The binder covers a sheet of strands on a DUF4136 domain-containing protein from a Gammaproteobacteria bacterium. Aromatic and small nonpolar side chains lie there among charged ones, bordered by a loop and a helix.

Target sequence: MRSVTALGAVAVALAGCGGTVNLSANFPAPMTQRLPLTAQVQYPVSLREFSHVEEALDTTRWTIALGRPSMRMLDSVLGSCLTLVPVSAAGPAPDLIIEPEIIRFELGVPGRSKVDIPAAWVEFDIRITGSDGAPLTRLRIPGYGEGSHGGGGLGRNLSEAAEYALRDAGATLTQELGQDTAILALIGSRS

The starting design is a three-helix minibinder of 65 residues: MREDLSDEEFEELLAEVEPLWAEYAREDPGAAPSFARQARRIRRNRRRAGPILHFLLEMLERWRR

Structure prediction before any mutation:
Amino acid sequence: MRSVTALGAVAVALAGCGGTVNLSANFPAPMTQRLPLTAQVQYPVSLREFSHVEEALDTTRWTIALGRPSMRMLDSVLGSCLTLVPVSAAGPAPDLIIEPEIIRFELGVPGRSKVDIPAAWVEFDIRITGSDGAPLTRLRIPGYGEGSHGGGGLGRNLSEAAEYALRDAGATLTQELGQDTAILALIGSRS
Amino acid sequence: MREDLSDEEFEELLAEVEPLWAEYAREDPGAAPSFARQARRIRRNRRRAGPILHFLLEMLERWRR
């Protein structure tokens, strides 16, 4: 039988007993011009299984599972900007092979620093290889998001910040793809 | 609202962040276009830039160490 210390915030502490916080947001397709290229996205295990552990002030550990939501975001953005080809598809090689990784994820936890709201920062490293197997370009894509101070508790507010960071990264990726010199040169060489 | 920055506060924080982010970009040249994009966003929304500037300052100081 557990003893509960009588504090008005007991429910918040119980919600923070530890566990995996899953990001449930969908990532709407960006409104952008589609590039005339096919691509295959290869998600490495390091991205598919990416998680971040954050220890709250009461020693509760939050595991923020970023793998699946990052893939959802990348599927949405890359599928809008390019024509995606499934990994197992027969037929001609895609124009691009895209291998994304998360190289940095940071949380801003209110009360620990001067960041007074829930916040998150993510950085993607996206390697893009041409059909000949040679490196074409490499994009470094940041995203920043802020959560609300809503009544859902710290974990939910931090997951909201992470979701907004992924959305911001998606918007940044859309812009960077449309402006990448190597990608534009490849398109120009084909017309 | 207590998170709004005055123009003076904004410039002071940005002056602390920019050299660190330039150092980051020299060590990781792929980050330079991303920094330029974020800097433009921050300048367009300067009054509400306190949280992101404080976040960047703390993150970049940890990274440098």
């Amino acid at each position: 039988m557990r003893s509960v210390t009588a504090l008005g915030a007991v429910a918040v502490a119980l919600a923070g007993c530890g566990g995996t916080v899953n990001l449930s947001a969908n990532f709407p397709a960006p409104m952008t011009q589609r590039l005339p290229l096919t691509a295959q996205v290869q998600y490495p295990v390091s991205l598919r299984e990416f998680s971040h552990v954050e220890e709250a002030l009461d020693t509760t550990r939050w595991t923020i599972a970023l793998g699946r939501p990052s893939m959802r975001m990348l599927d949405s953005v890359l599928g809008s900007c390019l024509t995606l080809v499934p990994v197992s598809a027969a037929g001609p090689a895609p124009d691009l092979i895209i291998e994304p990784e998360i190289i940095r994820f940071e949380l801003g936890v209110p009360g620990r620093s001067k960041v007074d709201i829930p916040a998150a920062w993510v950085e993607f490293d996206i390697r893009i290889t041409g059909s000949d197997g040679a490196p074409l370009t490499r994009l470094r894509i940041p995203g920043y998001g802020e959560g609300s101070h809503g009544g859902g508790g710290l974990g939910r507010n931090l997951s909201e910040a992470a979701e907004y960071a992924l959305r911001d990264a998606g918007a940044t990726l859309t812009q960077e793809l449309g402006q990448d010199t190597a990608i534009l040169a490849l398109i120009g060489s084909r017309s | 609202m207590r998170e709004d920055l005055s123009d003076e506060e904004f410039e002071e924080l940005l002056a602390e962040v920019e050299p660190l982010w330039a150092e980051y970009a020299r060590e990781d040249p792929g980050a330079a276009p991303s920094f330029a994009r974020q800097a433009r966003r921050i300048r367009r929304n300067r009054r509400r830039a306190g949280p992101i500037l404080h976040f960047l300052l703390e993150m970049l100081e940890r990274w440098r160490r």

All structures and outcomes here are computed, and none has experimental support. Each mutant is compared with the parent sequence, the best design up to that point. Substitutions are always in the binder, and residues numbered above 100 belong to the target.

## Mutant 1

D28Q+R41D is predicted to bind far worse. In the parent sequence, loop residue D28 forms a salt bridge with R140, and R41 in helix 2 forms one with D168. The mutant cannot be placed reliably, plausibly because one substitution removes a charge and the other sets acid against acid.

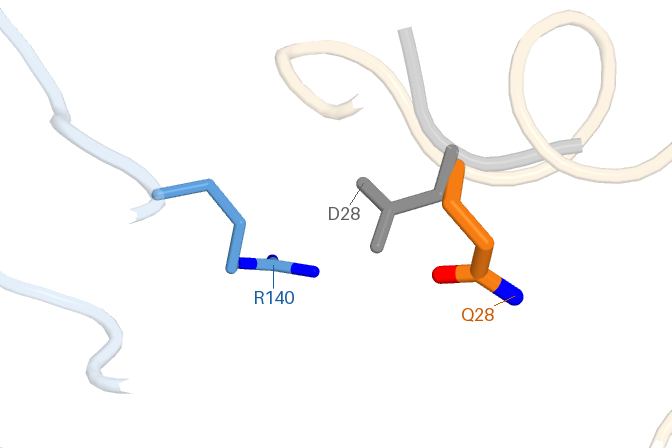
D28Q near target R140, with the mutant overlaid on the parent's pose, the old side chain gray, the new one orange and the target blue. The close-ups each come from a single predicted structure, whose polar contacts are dashed; the text goes by what most predictions agree on, which may be fewer bonds.

## Mutant 2

R37S+E58L underperforms badly in silico. R37 in helix 2 lies against Q175 and pairs with E176, while E58 in helix 3 hydrogen-bonds to S113 and the K114 backbone. Serine lacks the charge and leucine the polar group for these roles. No dependable pose emerges, and either change could be responsible.

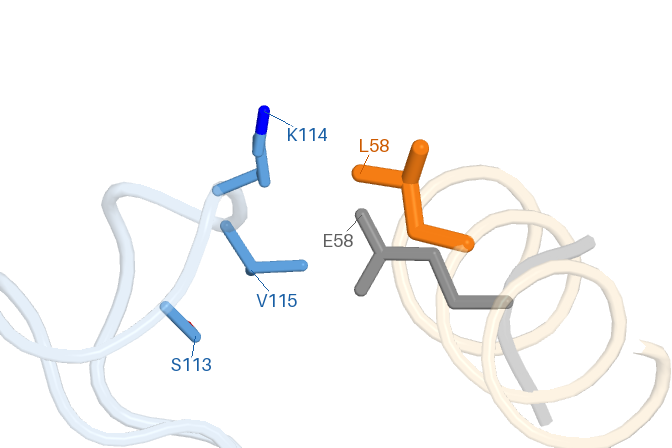
E58L beside target S113, K114 and V115.

## Mutant 3

M59F is predicted to bind better and becomes the parent sequence. This helix 3 position touches R104, E106 and W121 before and after, so the flat ring may simply fit them more snugly. Elsewhere, F35 gains contact with E123, while F55 leaves V115 and W63 leaves R104.

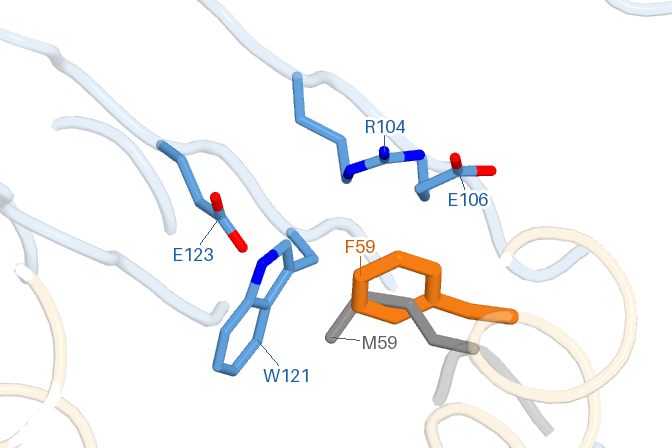
M59F among target R104, E106, W121 and E123.

## Mutant 4

G30E+I52L is expected to reduce affinity. E30 adds a salt bridge from helix 2 to R138. In helix 3, L52 still rests on Y144 but lacks the backbone hydrogen bond that I52 makes there. Y24 also loses its bond to R104, and F35 its contact with E123. These losses may outweigh the new bridge.

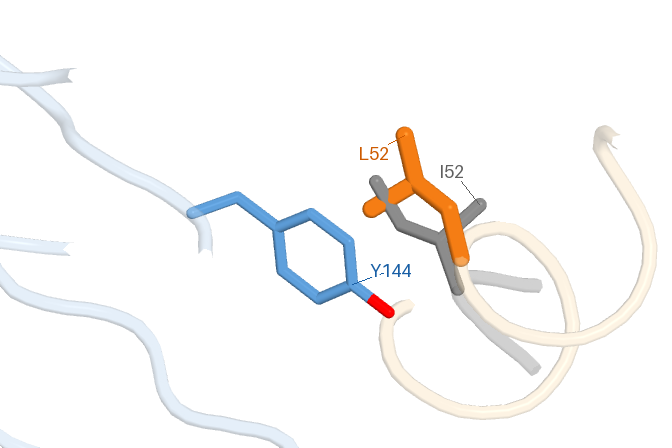
I52L beside target Y144.

## Mutant 5

P51D is predicted to bind far worse. The proline, early in helix 3, sits against I117, and the mutant has no trustworthy pose. A charged side chain probably suits this nonpolar neighbour poorly, and the backbone restraint of proline may matter too.

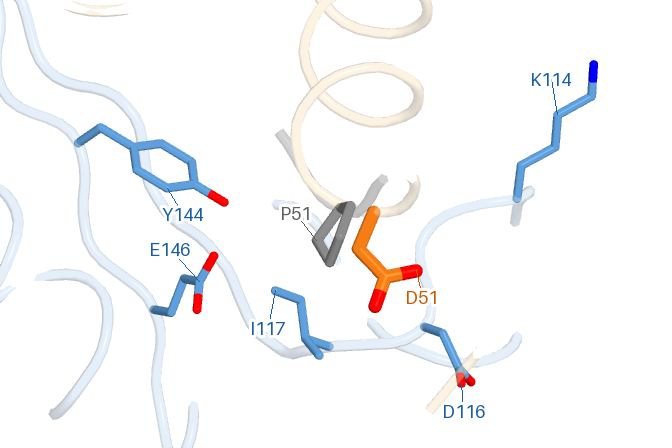
P51D near target D116, I117 and E146.

## Mutant 6

R37T+P51M is expected to reduce affinity sharply. It removes both the arginine that bonds to Q175 and E176 and the proline that meets I117, leaving the binder's placement uncertain. Nonpolar character alone may be insufficient at position 51, although the loss of R37 could also explain the result.

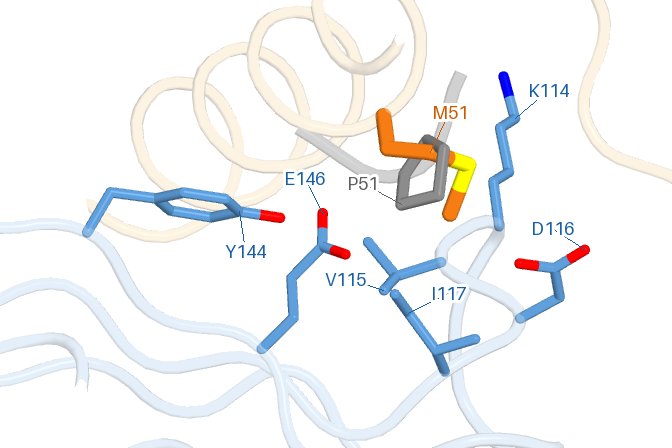
P51M near target V115, I117 and Y144.

## Mutant 7

In silico, R2K+P51L+F59W underperforms by a wide margin. R2 only grazes D116, so suspicion falls more on losing the proline at I117 or enlarging the ring against R104, E106 and W121. With no reliable model of the complex, the cause stays open.

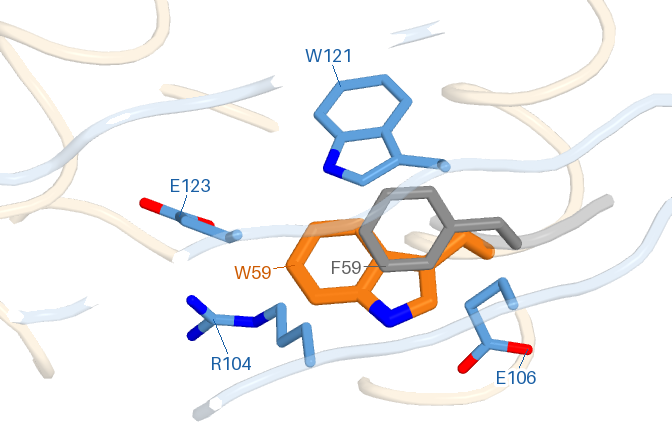
F59W among target R104, E106 and W121.

## Mutant 8

G30E+F35L outperforms the parent sequence in silico, and both substitutions carry forward. Where glycine hardly reaches R140, E30 forms salt bridges with R138 and R140. Also in helix 2, L35 keeps the contact with W121 but gives up E123 and P142. Charge pairing is a plausible source of the gain, though neither substitution is tested alone.

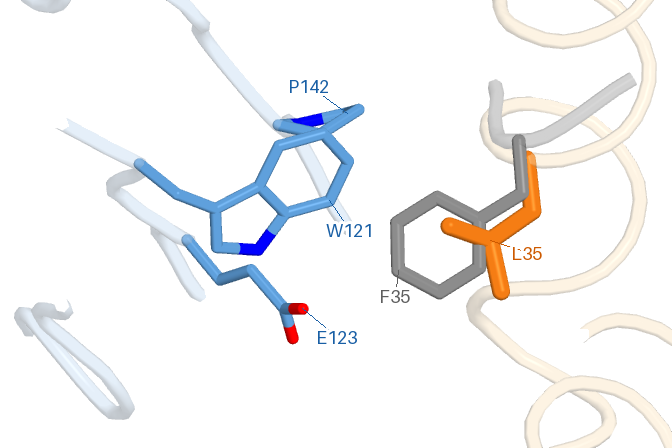
F35L beside target W121, E123 and P142.

## Mutant 9

L14M+A31S+Q38L is predicted to bind far worse. Position 14 in helix 1 has no lasting target contact in either form. In helix 2, S31 only brushes R140, where alanine packs, and L38 stays on W121 but cannot replace glutamine's hydrogen bond to D168. E30 also loses its packing on R138, so helix 2 appears less well held.

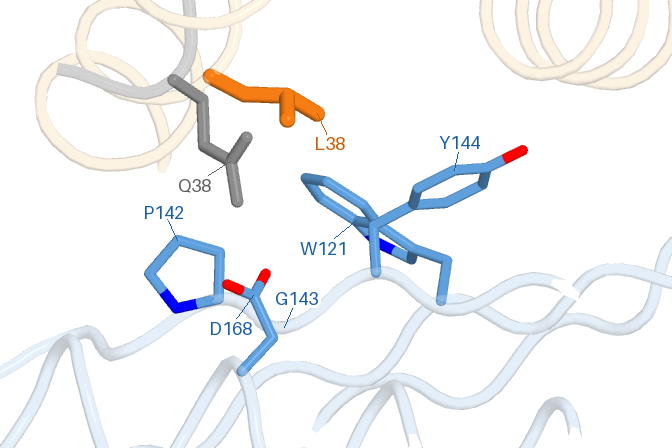
Q38L near target W121, P142 and D168.

## Mutant 10

R2L+E58W is expected to enhance affinity, and both substitutions are kept. Near the N terminus, L2 settles on D116 and I117, where arginine makes only glancing contact. W58 trades glutamate's contact with S113 for L107, G108, R112 and V115, suggesting that a broad ring suits this junction of strand and loop. H54 also gains a hydrogen bond to D116.

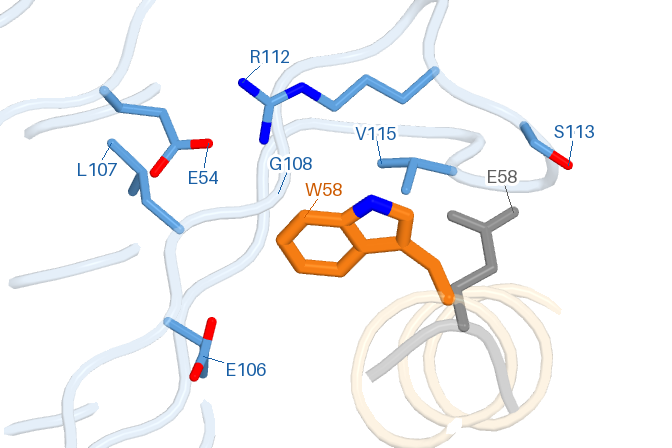
E58W among target L107, G108, R112 and V115.

## Mutant 11

D28W+E30Y+Q38W underperforms heavily in silico. The rings find plenty to touch: W28 reaches I103 and F124, Y30 reaches L139 and I141, and W38 lies on W121 and Y144. However, the salt bridges to R138 and R140 disappear, as does the bond from Y24 to R104. Added bulk seems a poor substitute for these polar pairings.

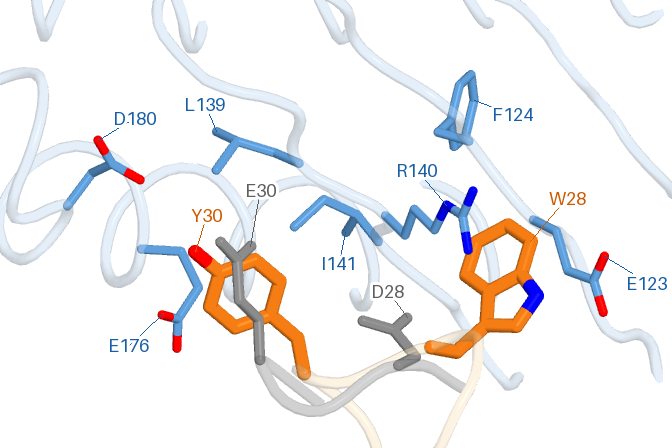
D28W+E30Y near target F124, L139, R140 and I141, with the parent overlaid on the mutant's pose.

## Mutant 12

Y24F+W58S is expected to reduce affinity greatly. Without its hydroxyl, residue 24 in helix 1 still touches R104 but no longer hydrogen-bonds to it or to E123. S58 merely skims S113, vacating the patch that tryptophan covers. Both losses probably contribute.

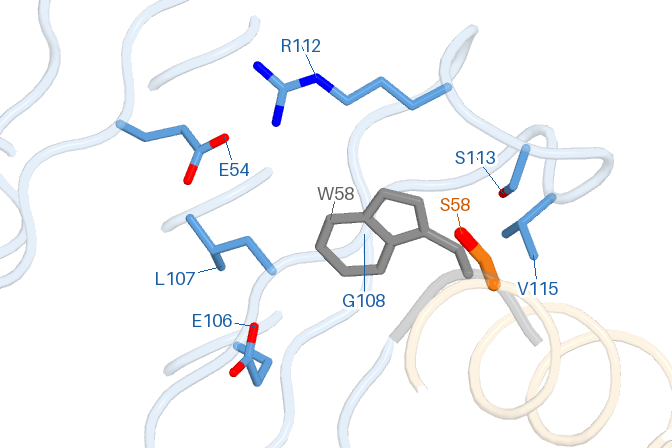
W58S near target L107, G108, S113 and V115.

## Mutant 13

L2R+I52L+H54Y is predicted to bind far worse. R2 lets go of D116 and I117, while Y54 in helix 3 keeps K114 but loses histidine's bond to D116. A looser hold on this target loop is a likely cause. L52 remains on Y144, yet it also appears in mutant 4 and may share the blame.

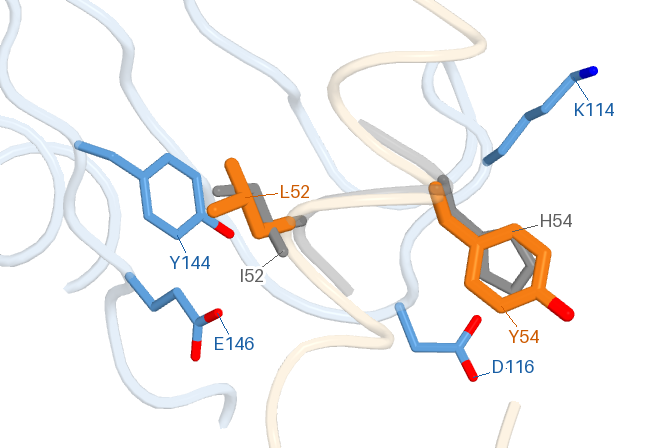
H54Y+I52L near target K114, D116 and Y144.

## Mutant 14

E30D+A31L+F59M outperforms in silico and becomes the parent sequence. L31 extends alanine's contact with R140 to E123 and P142, and W21 regains contact with W121. D30 touches R140 without glutamate's salt bridges, and M59 keeps E106 and W121 but loses R104. Since phenylalanine is favored in mutant 3, the fuller packing of L31 is a tempting explanation, though it is not isolated.

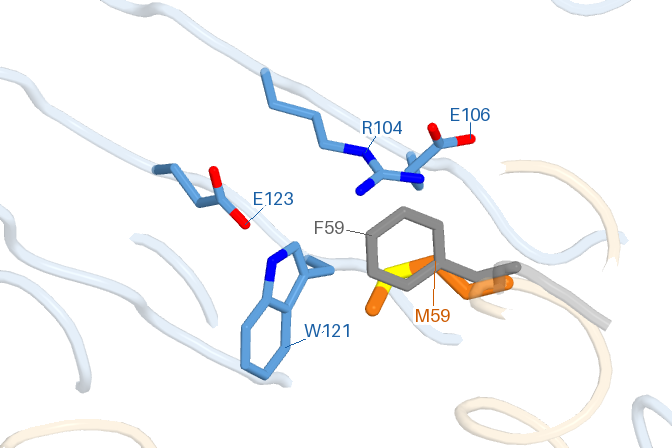
F59M among target R104, E106 and W121.

## Mutant 15

L31S+L56A is expected to reduce affinity steeply. S31 scarcely reaches E123 and R140 and leaves P142, while A56 in helix 3 falls short of W121. H54 also loses D116. The smaller side chains presumably leave gaps where the leucines meet the sheet.

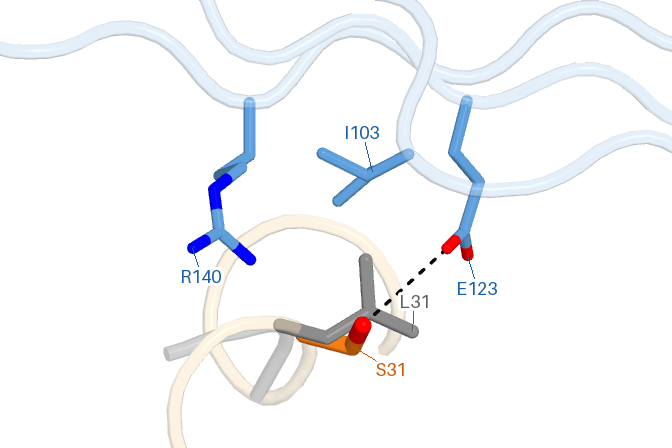
L31S near target I103, E123 and R140, with the parent overlaid on the mutant's pose.

## Mutant 16

Y24D+P51W underperforms severely in silico. No credible pose results, so only the parent's contacts offer clues. Aspartate would replace tyrosine's bonds to R104 and E123 with a short acid that E123 may repel, and tryptophan may crowd the space beside I117.

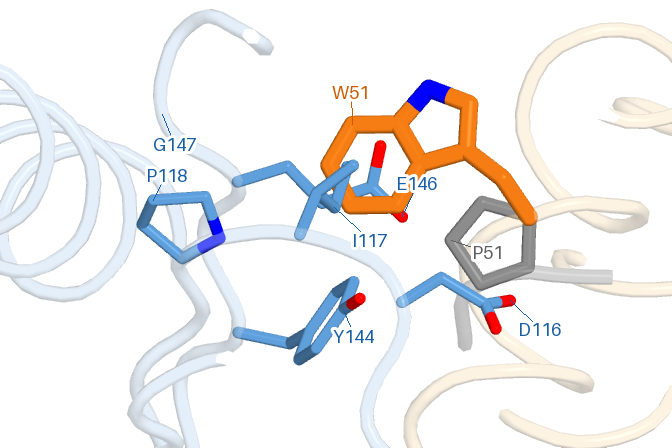
P51W near target D116, I117 and Y144, with the mutant overlaid on the parent's pose.

## Mutant 17

F55L is predicted to bind worse. From the middle of helix 3, leucine still reaches E106, A119, A120, W121 and Y144, exchanging G108 for L107, while H54 loses its bond to D116. Such similar contacts explain the drop only partly; a flat ring may cover this surface better.

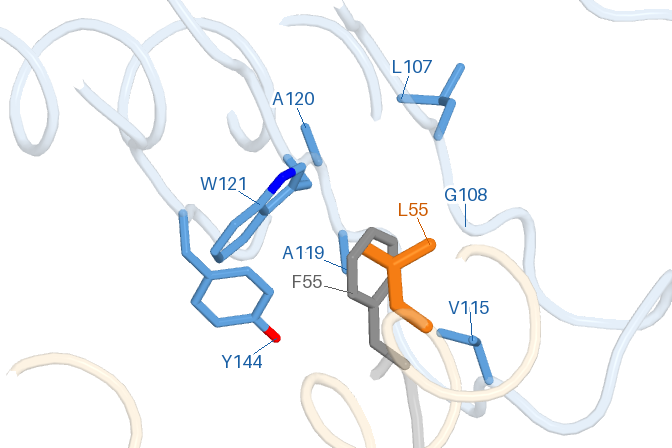
F55L among target G108, A119, W121 and Y144.

## What the target favors

The best design overall is mutant 14, which is predicted to bind far better than the start. It carries R2L+G30D+A31L+F35L+E58W, with position 59 back at methionine.

Final sequence: MLEDLSDEEFEELLAEVEPLWAEYAREDPDLAPSLARQARRIRRNRRRAGPILHFLLWMLERWRR

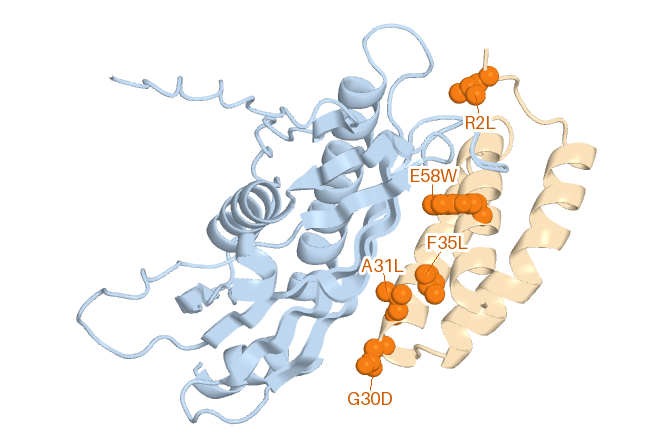
The whole final complex, with the target pale blue, the binder pale orange and side chains that differ from the start as orange spheres.

The predictions favor a nonpolar centre over target W121 and Y144, supplied by binder W21, L35, I52, F55, L56 and M59. Phenylalanine is preferred to leucine at 55. Position 59 accepts methionine or phenylalanine, with the ring ahead in the only direct comparison. Beside this centre, the better designs place P51 and L2 against target I117, a broad ring at 58 over L107, G108 and V115, and leucine at 31 against E123, R140 and P142.

Around the rim, the models favor matched polar partners: binder Y24 with R104 and E123, D28 with R140, R37 with E176, Q38 and R41 with D168, and H54 with D116. Most of these preferences rest on combined substitutions and are individually less certain. The predictions argue against replacing P51, shrinking well-packed side chains, removing or reversing the paired charges at 28, 37 and 41, and trading polar partners for aromatic bulk.